# Nanobody variants against UPF0223 protein lwe1035

Target, lwe1035 from Listeria welshimeri serovar 6b: MEYSYPLNPDWTTEEMTIVVQFLEAIERAYEKGIDTVELKDKYKEFKQVVPAKGEEKRIGIDFEKASGYSAYKVMQLVKNATTSKIKMQP

Starting nanobody: EVQLVESGGRLVRTGGSLRLSCAASGFTFSESVMGWFRQAPGKEREVVAAIGTDPSNTWHADSVKGRFTISRDNAKNTVYLQMNSLKPEDTAVYYCAALVRLPDTPLYSLYWGQGTQVTVSS

Computed backbone of the complex, before any changes:
């Protein structure tokens, strides 16, 4: 199974790996659910690679176009989460 | 069609060594970022190592640093994972992965192999 990821070709291998790990965490939130702490930790690492909100938004939009999954909606749920798991509705 | 075929997984003792191989075809191997993921029973798949188009540009997860080494041979379209000082916690199915850039876009497709089982006995 393949997914399309919006990545910057100028990133190092480490930076690309971090961004892919975050986007995979978004996929898990839709497909089977993900631990809230794990998702927060992945987002924290992602923000170190993509600190600018404009770039973060562009990556999220491009990923949603490619996958159907909204990183924005996932992170809004995480922001207000009182549960140990995040699971998105279709 | 992209194909990734892992080999070399087997049962080994704690402290042992093992080398995994992944034969790749159906894409320009030398222009792709390659990686190894693993999935232990009841756990999510996790990245253990990645290697860029420049073979010296590598990354290893903290849990395997100093023990595992990713490498590639572009002439053979093969990526390797040398696994030393193996622990029972390393028991997992190991997957080869390729991050292949779609032409003229910032989009990359991630492809996976079928996996090879590594079991580390105590």
């Amino acid at each position: 199974m393949e997914y399309s990821y919006p990545l910057n070709p100028d990133w190092t291998t480490e930076e690309m790996t971090i961004v892919v790990q975050f986007l995979e965490a978004i996929e898990r939130a839709y497909e089977k659910g993900i631990d809230t702490v794990e998702l927060k930790d992945k987002y924290k690492e992602f923000k170190q690679v993509v600190p600018a909100k404009g770039e973060e938004k562009r990556i999220g939009i491009d990923f949603e176009k490619a996958s159907g999954y909204s990183a924005y909606k996932v992170m809004q749920l995480v922001k207000n989460a009182t549960t140990s798991k995040i699971k998105m509705q279709p | 069609e992209v194909q990734l075929v892992e080999s070399g997984g087997r049962l080994v003792r704690t402290g042992g060594s093992l080398r995994l191989s992944c034969a790749a075809s159906g894409f320009t191997f030398s222009e792709s970022v390659m990686g190894w993921f693993r999935q232990a029973p009841g756990k999510e798949r996790e990245v253990v190592a990645a290697i860029g188009t420049d073979p010296s540009n590598t990354w290893h997860a903290d849990s395997v640093k100093g023990r595992f080494t990713i490498s590639r041979d572009n002439a053979k379209n093969t990526v390797y994972l040398q696994m030393n000082s193996l622990k029972p916690e390393d028991t997992a199915v190991y997957y080869c992965a390729a991050l292949v850039r779609l032409p003229d876009t910032p989009l990359y497709s991630l492809y996976w192999g079928q996996g090879t089982q590594v079991t580390v006995s105590s």

The site joined the target's N-terminal loop to the helix that followed it. The nanobody's CDR3 lay along the loop, pairing backbone to backbone with target Tyr3, Tyr5 and Leu7. CDR2 covered the start of the helix around target Thr13. Farther along, framework Val47 rested against target Thr17 and Gln21, and framework Glu44 formed salt bridges with target Arg28 and Lys32.

All structures and binding outcomes here were computed, and none was measured. A script chose each candidate's swaps and applied them to the baseline, the best design up to that point. Residues belong to the nanobody unless marked as the target's.

## CDR2 and its neighbours at the start of the helix

The first candidate was G52T+Y108F. Gly52 in CDR2 had made a backbone hydrogen bond to target Thr13, while Tyr108 in CDR3 had paired with the backbone of target Tyr5 and leaned on target Leu7. Against the baseline, the pair was predicted to leave the nanobody a poorer binder and was dropped. Thr52 touched target Thr13 without the hydrogen bond, and Phe108 kept the old contacts and added target Pro9. Crowding at position 52 was a plausible cause.

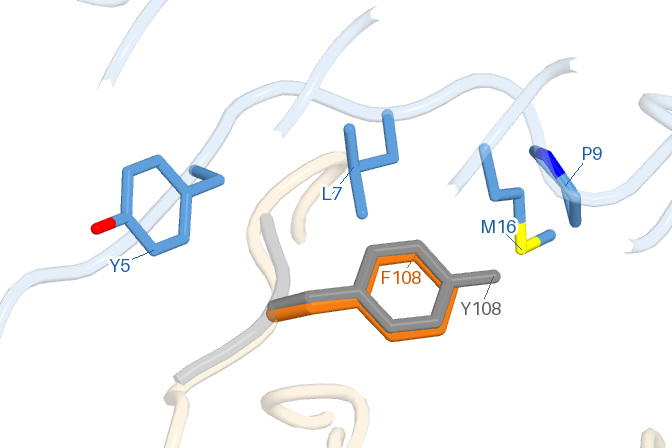
Y108F beside target Tyr5, Leu7, Pro9 and Met16, with the old side chain gray, the new one orange and target residues blue. These views use one predicted model apiece and draw its polar contacts as dashes; some don't hold up in repeat predictions, and the text doesn't count them.

In N57D+S109D, the outgoing Asn57 in CDR2 had hydrogen-bonded to target Thr13, and Ser109 in CDR3 had grazed target Tyr3 and Ser4. In the model, the swaps rendered the nanobody stickier toward the target, and this became the baseline. Asp57 nestled against target Thr13 in a wider hydrogen-bond network that included backbone atoms, and Asp109 bonded to target Ser4. A carboxylate suits the exposed amides at the start of a helix, which may have helped, although neither swap was tested alone.

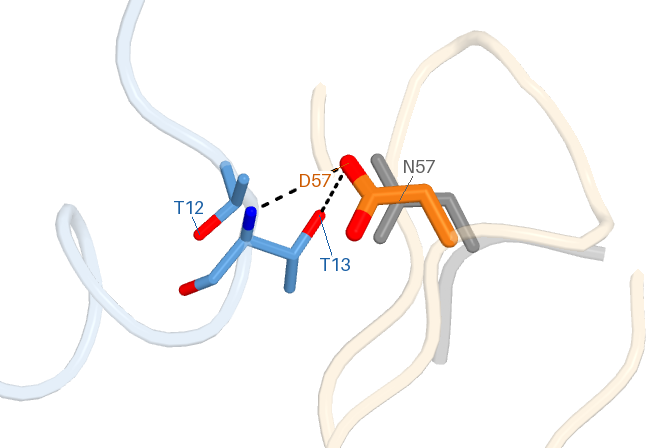
N57D beside target Thr12 and Thr13.

V33Q+L99I changed Val33 in CDR1, which had lightly touched target Thr13 and Met16, and Leu99 in CDR3, which had rested on target Leu7. The prediction classed the pair as strongly affinity-reducing, and it was dropped. Gln33 pressed against target Thr13 and Met16, Ile99 nearly lost target Leu7, and Leu110 no longer lay against target Tyr5. A larger polar group and a differently branched side chain may both have disturbed this largely nonpolar patch.

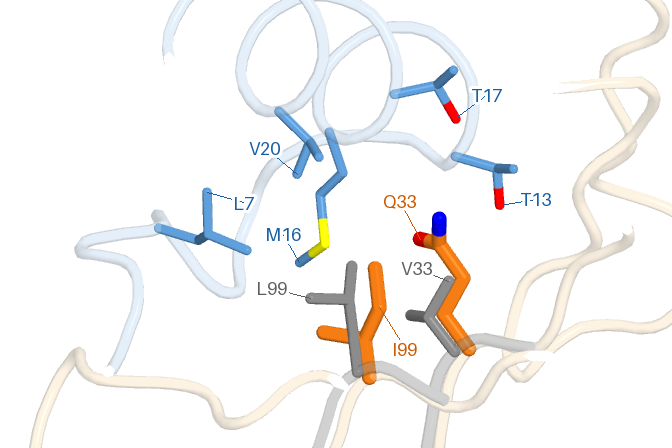
V33Q+L99I among target Leu7, Thr13, Met16, Thr17 and Val20.

D57W replaced the aspartate that had bonded to both the side chain and the backbone of target Thr13. Its computed effect on binding, judged against the baseline, was a large reduction, so Asp57 stayed. Trp57 retained only the bond made through its own backbone. The likely reason was that a bulky indole could not stand in for a compact hydrogen-bond acceptor.

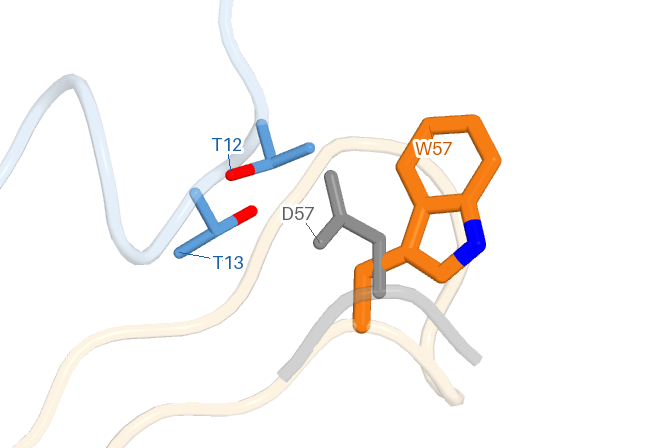
D57W beside target Thr12 and Thr13.

D57L+W59H exchanged the same partner of target Thr13 along with Trp59, which had covered target Glu14 and Thr17. The swaps made predicted binding weaker and were not kept. His59 preserved the tryptophan's contacts, whereas Leu57 only brushed target Thr13. The missing hydrogen bonds at position 57 again offered the simplest explanation.

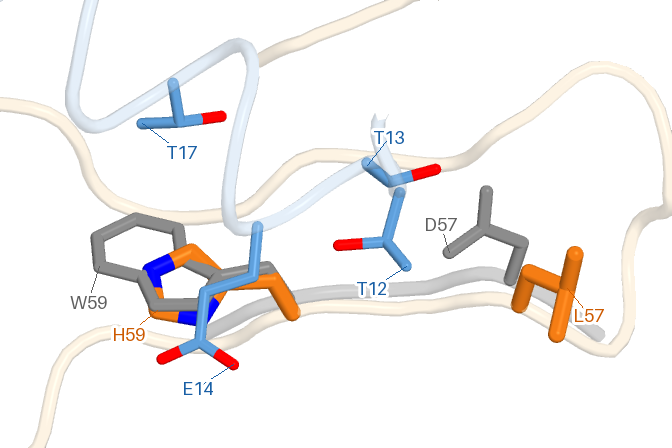
D57L+W59H with target Thr12, Thr13, Glu14 and Thr17.

## CDR3 around target Leu7 and Pro9

L102I+P106Y altered Leu102, which had skimmed target Ser4, and Pro106, which had paired with the backbone of target Leu7. The candidate was predicted to be a better binder than the baseline and took its place. Ile102 remained peripheral, while Tyr106 kept the backbone bond and settled against target Pro9. Tyr108 lost a contact with target Met16. The added contact or the removal of proline's backbone constraint may have helped, but Ile102 could also have contributed.

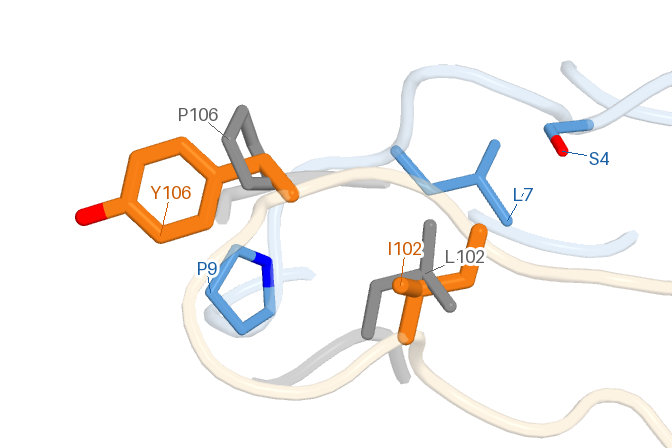
L102I+P106Y with target Ser4, Leu7 and Pro9.

I51L+R101M involved Ile51 in CDR2, marginally in contact with target Thr13, and Arg101 in CDR3, which had lain against target Pro9. As modelled, the nanobody became less sticky toward the target, and the baseline stood. Met101 found no consistent partner, Leu51 stayed marginal, and Asp57 lost its backbone bond to target Thr13. Either a shift in CDR2 or the change at position 101 could have been responsible.

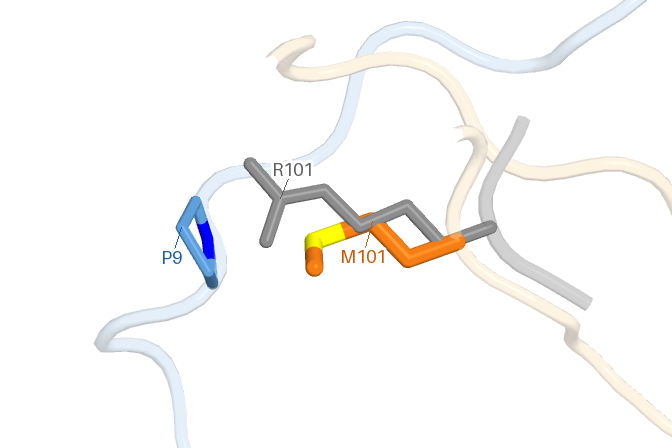
R101M beside target Pro9.

Y106D+D109S replaced Tyr106, which had bonded to target Leu7 and touched target Pro9, and Asp109, which had bonded to target Ser4. The pair was computed to be roughly affinity-neutral and was not adopted. Asp106 kept the tyrosine's contacts, Ser109 lost the hydrogen bond, and Tyr111 met target Glu2. Unless opposing effects cancelled, neither a ring at 106 nor the bond from 109 was essential.

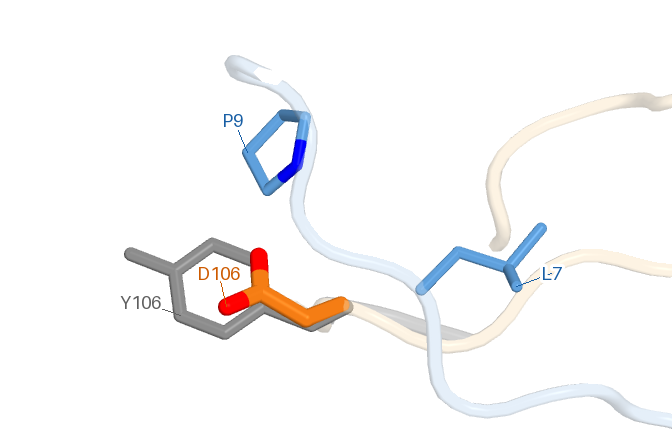
Y106D beside target Leu7 and Pro9.

V33K+Y108F changed Val33, at the fringe of target Thr13 and Met16, and Tyr108, which had engaged target Tyr5 and Leu7. The predicted effect was a reduction in binding, so the baseline was retained. Lys33 and Leu99 both reached target Met16, and Phe108 added target Pro9. The extra contacts did not explain the loss, but placing a charge beside a nonpolar methionine may have been costly.

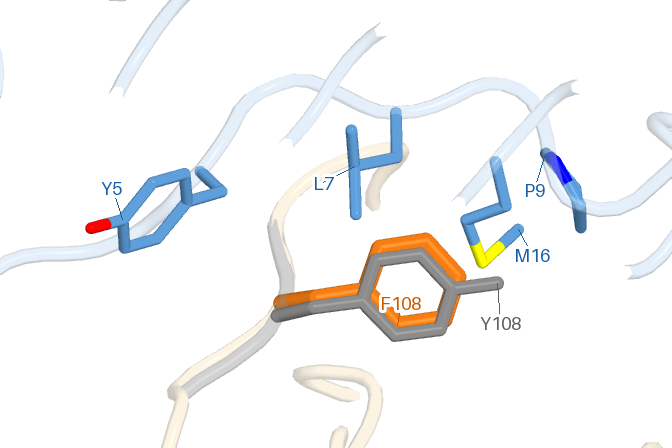
Y108F among target Tyr5, Leu7, Pro9 and Met16.

## Contacts around target Tyr5 and Thr13

L110R replaced a CDR3 leucine that had rested against target Tyr5. The swap made predicted binding stronger and entered the baseline. Arg110 still lay against target Tyr5, now hydrogen-bonded to it, and formed a salt bridge with target Glu24. Arginine probably suited the spot because its aliphatic stem did the leucine's job while its charged tip reached the acidic residue on the helix.

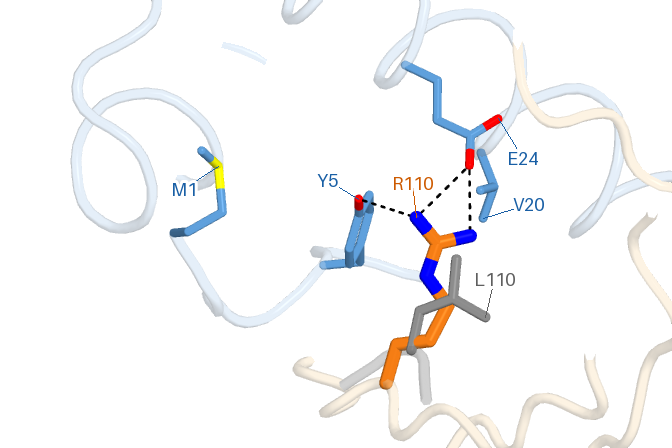
L110R with target Met1, Tyr5, Val20 and Glu24.

I51P+G52I changed adjacent CDR2 residues: Ile51 had grazed target Thr13, and Gly52 had bonded to it through the backbone. Against the baseline, the pair was predicted to leave a far poorer binder and was discarded. Pro51 remained marginal, Ile52 kept the bond and pressed on target Thr12 and Thr13, and Trp59 also reached target Thr13. The contacts alone gave no reason for the drop, though proline and a branched neighbour may have strained the CDR2 backbone.

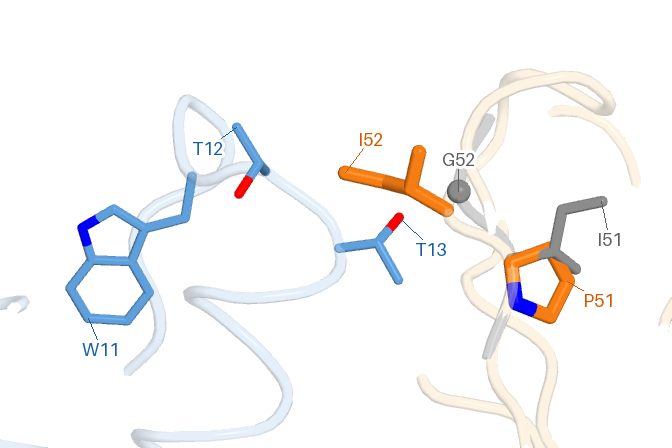
I51P+G52I with target Trp11, Thr12 and Thr13.

Y108F alone removed the hydroxyl from Tyr108, which in this baseline had paired with target Tyr5 and touched target Leu7 and Met16. The modelled nanobody was about as sticky as before, and Tyr108 stayed. Phe108 held those contacts and added target Pro9, so the hydroxyl appeared dispensable. This pointed to G52T and V33K as the sources of the earlier losses, although those candidates had different baselines.

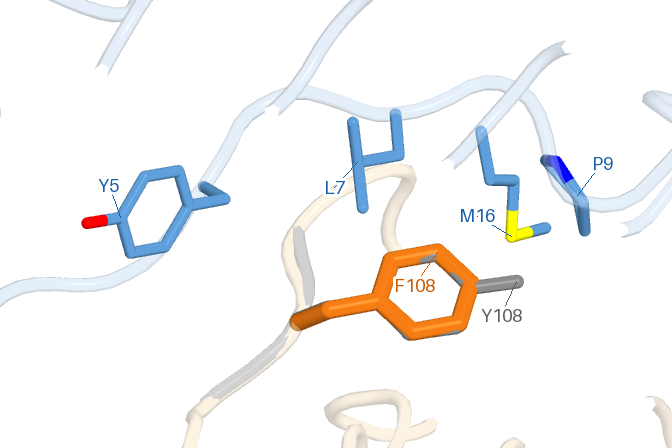
Y108F with target Tyr5, Leu7, Pro9 and Met16.

P55G+R110L replaced Pro55 in CDR2, which had no lasting contact with the target, and Arg110, the partner of target Tyr5 and Glu24. The prediction marked the pair as affinity-reducing, and it was dropped. Leu110 touched target Tyr5 without the hydrogen bond or salt bridge, while Leu99 gained target Val20. Undoing L110R probably accounted for the loss, though a more flexible CDR2 could have added to it.

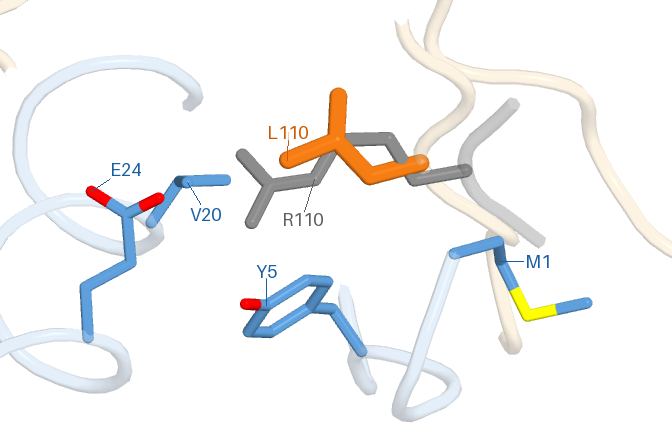
R110L with target Met1, Tyr5, Val20 and Glu24.

## Side chains along the target's loop and helix

W59N+Y106W exchanged Trp59, which had covered target Glu14 and Thr17, and Tyr106, which had engaged target Leu7 and Pro9. The computed effect on binding was about neutral, and the baseline stood. Asn59 bonded to target Thr13 and touched target Glu14, while Trp106 added target Asn8. Elsewhere, Val47 lost target Gln21 and Gly52 lost its bond to target Thr13. Gains and losses may have balanced.

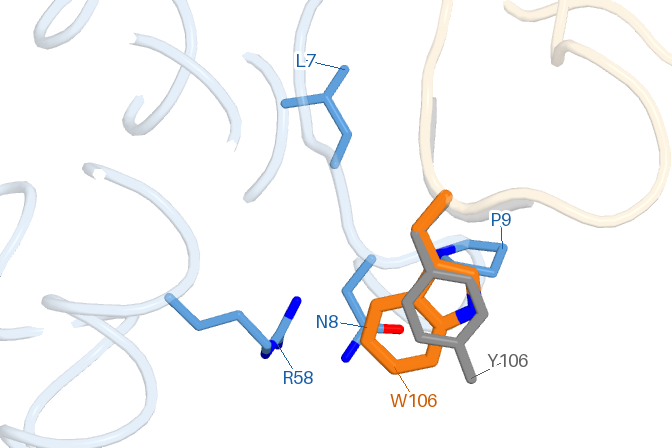
Y106W with target Leu7, Asn8, Pro9 and Arg58.

V33I+L107F enlarged Val33, which had brushed target Met16, and Leu107 in CDR3, which had lain over target Ser4 and Pro6. The swaps made predicted binding little different and were not kept. Ile33 met target Met16 more firmly, and Phe107 extended to target Asp62. Both positions seemed to accept extra nonpolar bulk without profiting from it.

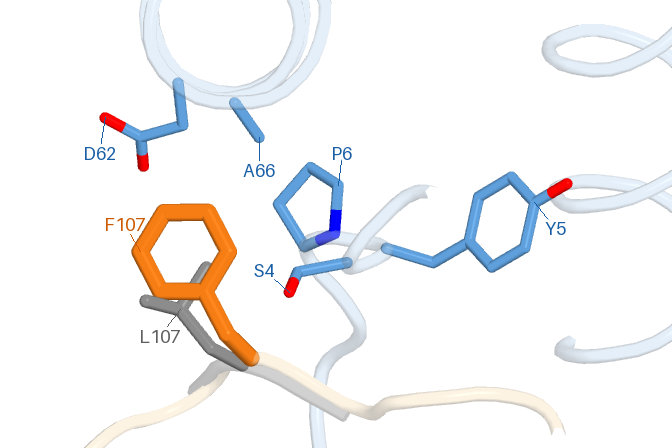
L107F with target Ser4, Tyr5, Pro6, Asp62 and Ala66.

R101L+L107S shortened Arg101, which had touched target Pro9, and Leu107, which had covered target Ser4 and Pro6. The nanobody was predicted to be an essentially unchanged binder, so the baseline remained. Both new residues made only glancing contacts, and Asp109 lost its bond to target Ser4. Val33 gained target Met16 and Tyr108 gained target Pro9. The lost contacts were probably minor, or were offset by these gains.

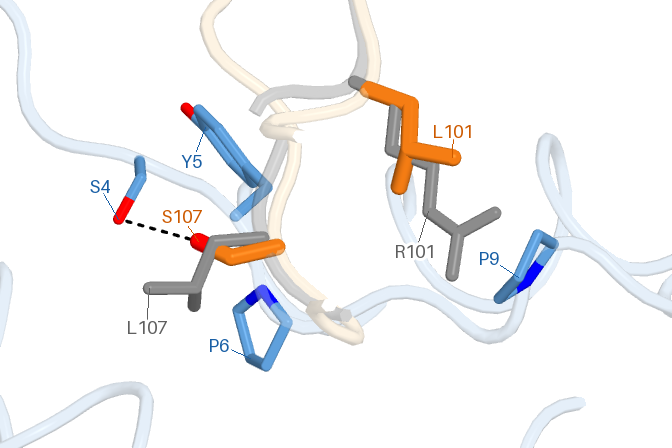
R101L+L107S with target Ser4, Tyr5, Pro6 and Pro9.

Y106F took the hydroxyl off Tyr106, which had paired with target Leu7 and rested on target Pro9. In the model, the nanobody was scarcely more or less sticky, and Tyr106 was retained. Phe106 made the same contacts, suggesting that the hydroxyl contributed little.

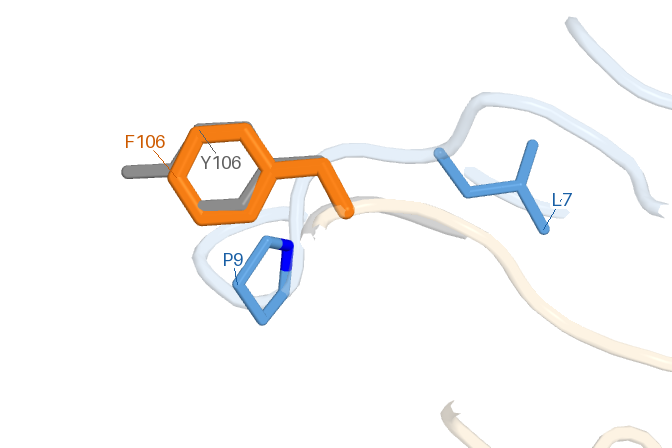
Y106F beside target Leu7 and Pro9.

A50T+R110H changed Ala50 in CDR2, which had skimmed target Thr13 and Thr17, and Arg110, which had linked target Tyr5 and Glu24. The pair was computed to be affinity-reducing and was dropped. Thr50 hydrogen-bonded to both target threonines, but Gly52 lost its bond to target Thr13 and Asp57 lost part of its network. His110 touched target Tyr5 without the polar interactions. The shorter, mostly uncharged histidine and the disturbed CDR2 bonds were both plausible causes.

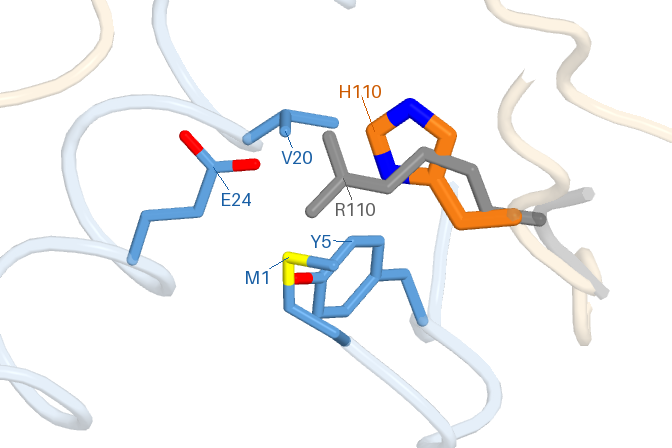
R110H with target Met1, Tyr5, Val20 and Glu24.

## The whole interface

The best design carried N57D+L102I+P106Y+S109D+L110R. It was predicted to bind far better than the start, and its interface was modelled with confidence.

Final nanobody: EVQLVESGGRLVRTGGSLRLSCAASGFTFSESVMGWFRQAPGKEREVVAAIGTDPSDTWHADSVKGRFTISRDNAKNTVYLQMNSLKPEDTAVYYCAALVRIPDTYLYDRYWGQGTQVTVSS

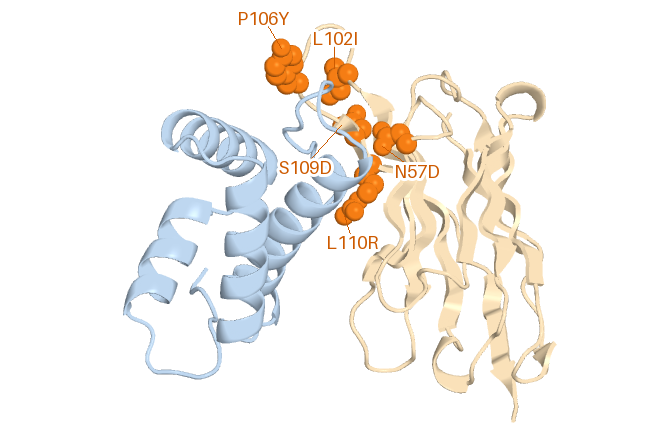
The final complex, with the target pale blue, the nanobody pale orange and side chains that differ from the start as orange spheres.

The predictions most clearly favored aspartate at 57, hydrogen-bonded to target Thr13, and arginine at 110, spanning target Tyr5 and Glu24. Between them, positions 106 and 108 paired with the target's backbone. Tyrosine or phenylalanine served at either, and candidates with aspartate or tryptophan at 106 also held level. Positions 107 and 109 appeared tolerant, while the evidence at 59 and 101 was mixed. Framework Glu44 and Val47 contacted the helix but were never varied.

The predictions also leaned toward keeping Ala50, Ile51 and Gly52, leucine at 99 and a modest nonpolar residue at 33, though these preferences came from paired swaps. They disfavored large hydrophobic residues at 57, long polar ones at 33, added bulk at 52 and any loss of the salt bridge from 110.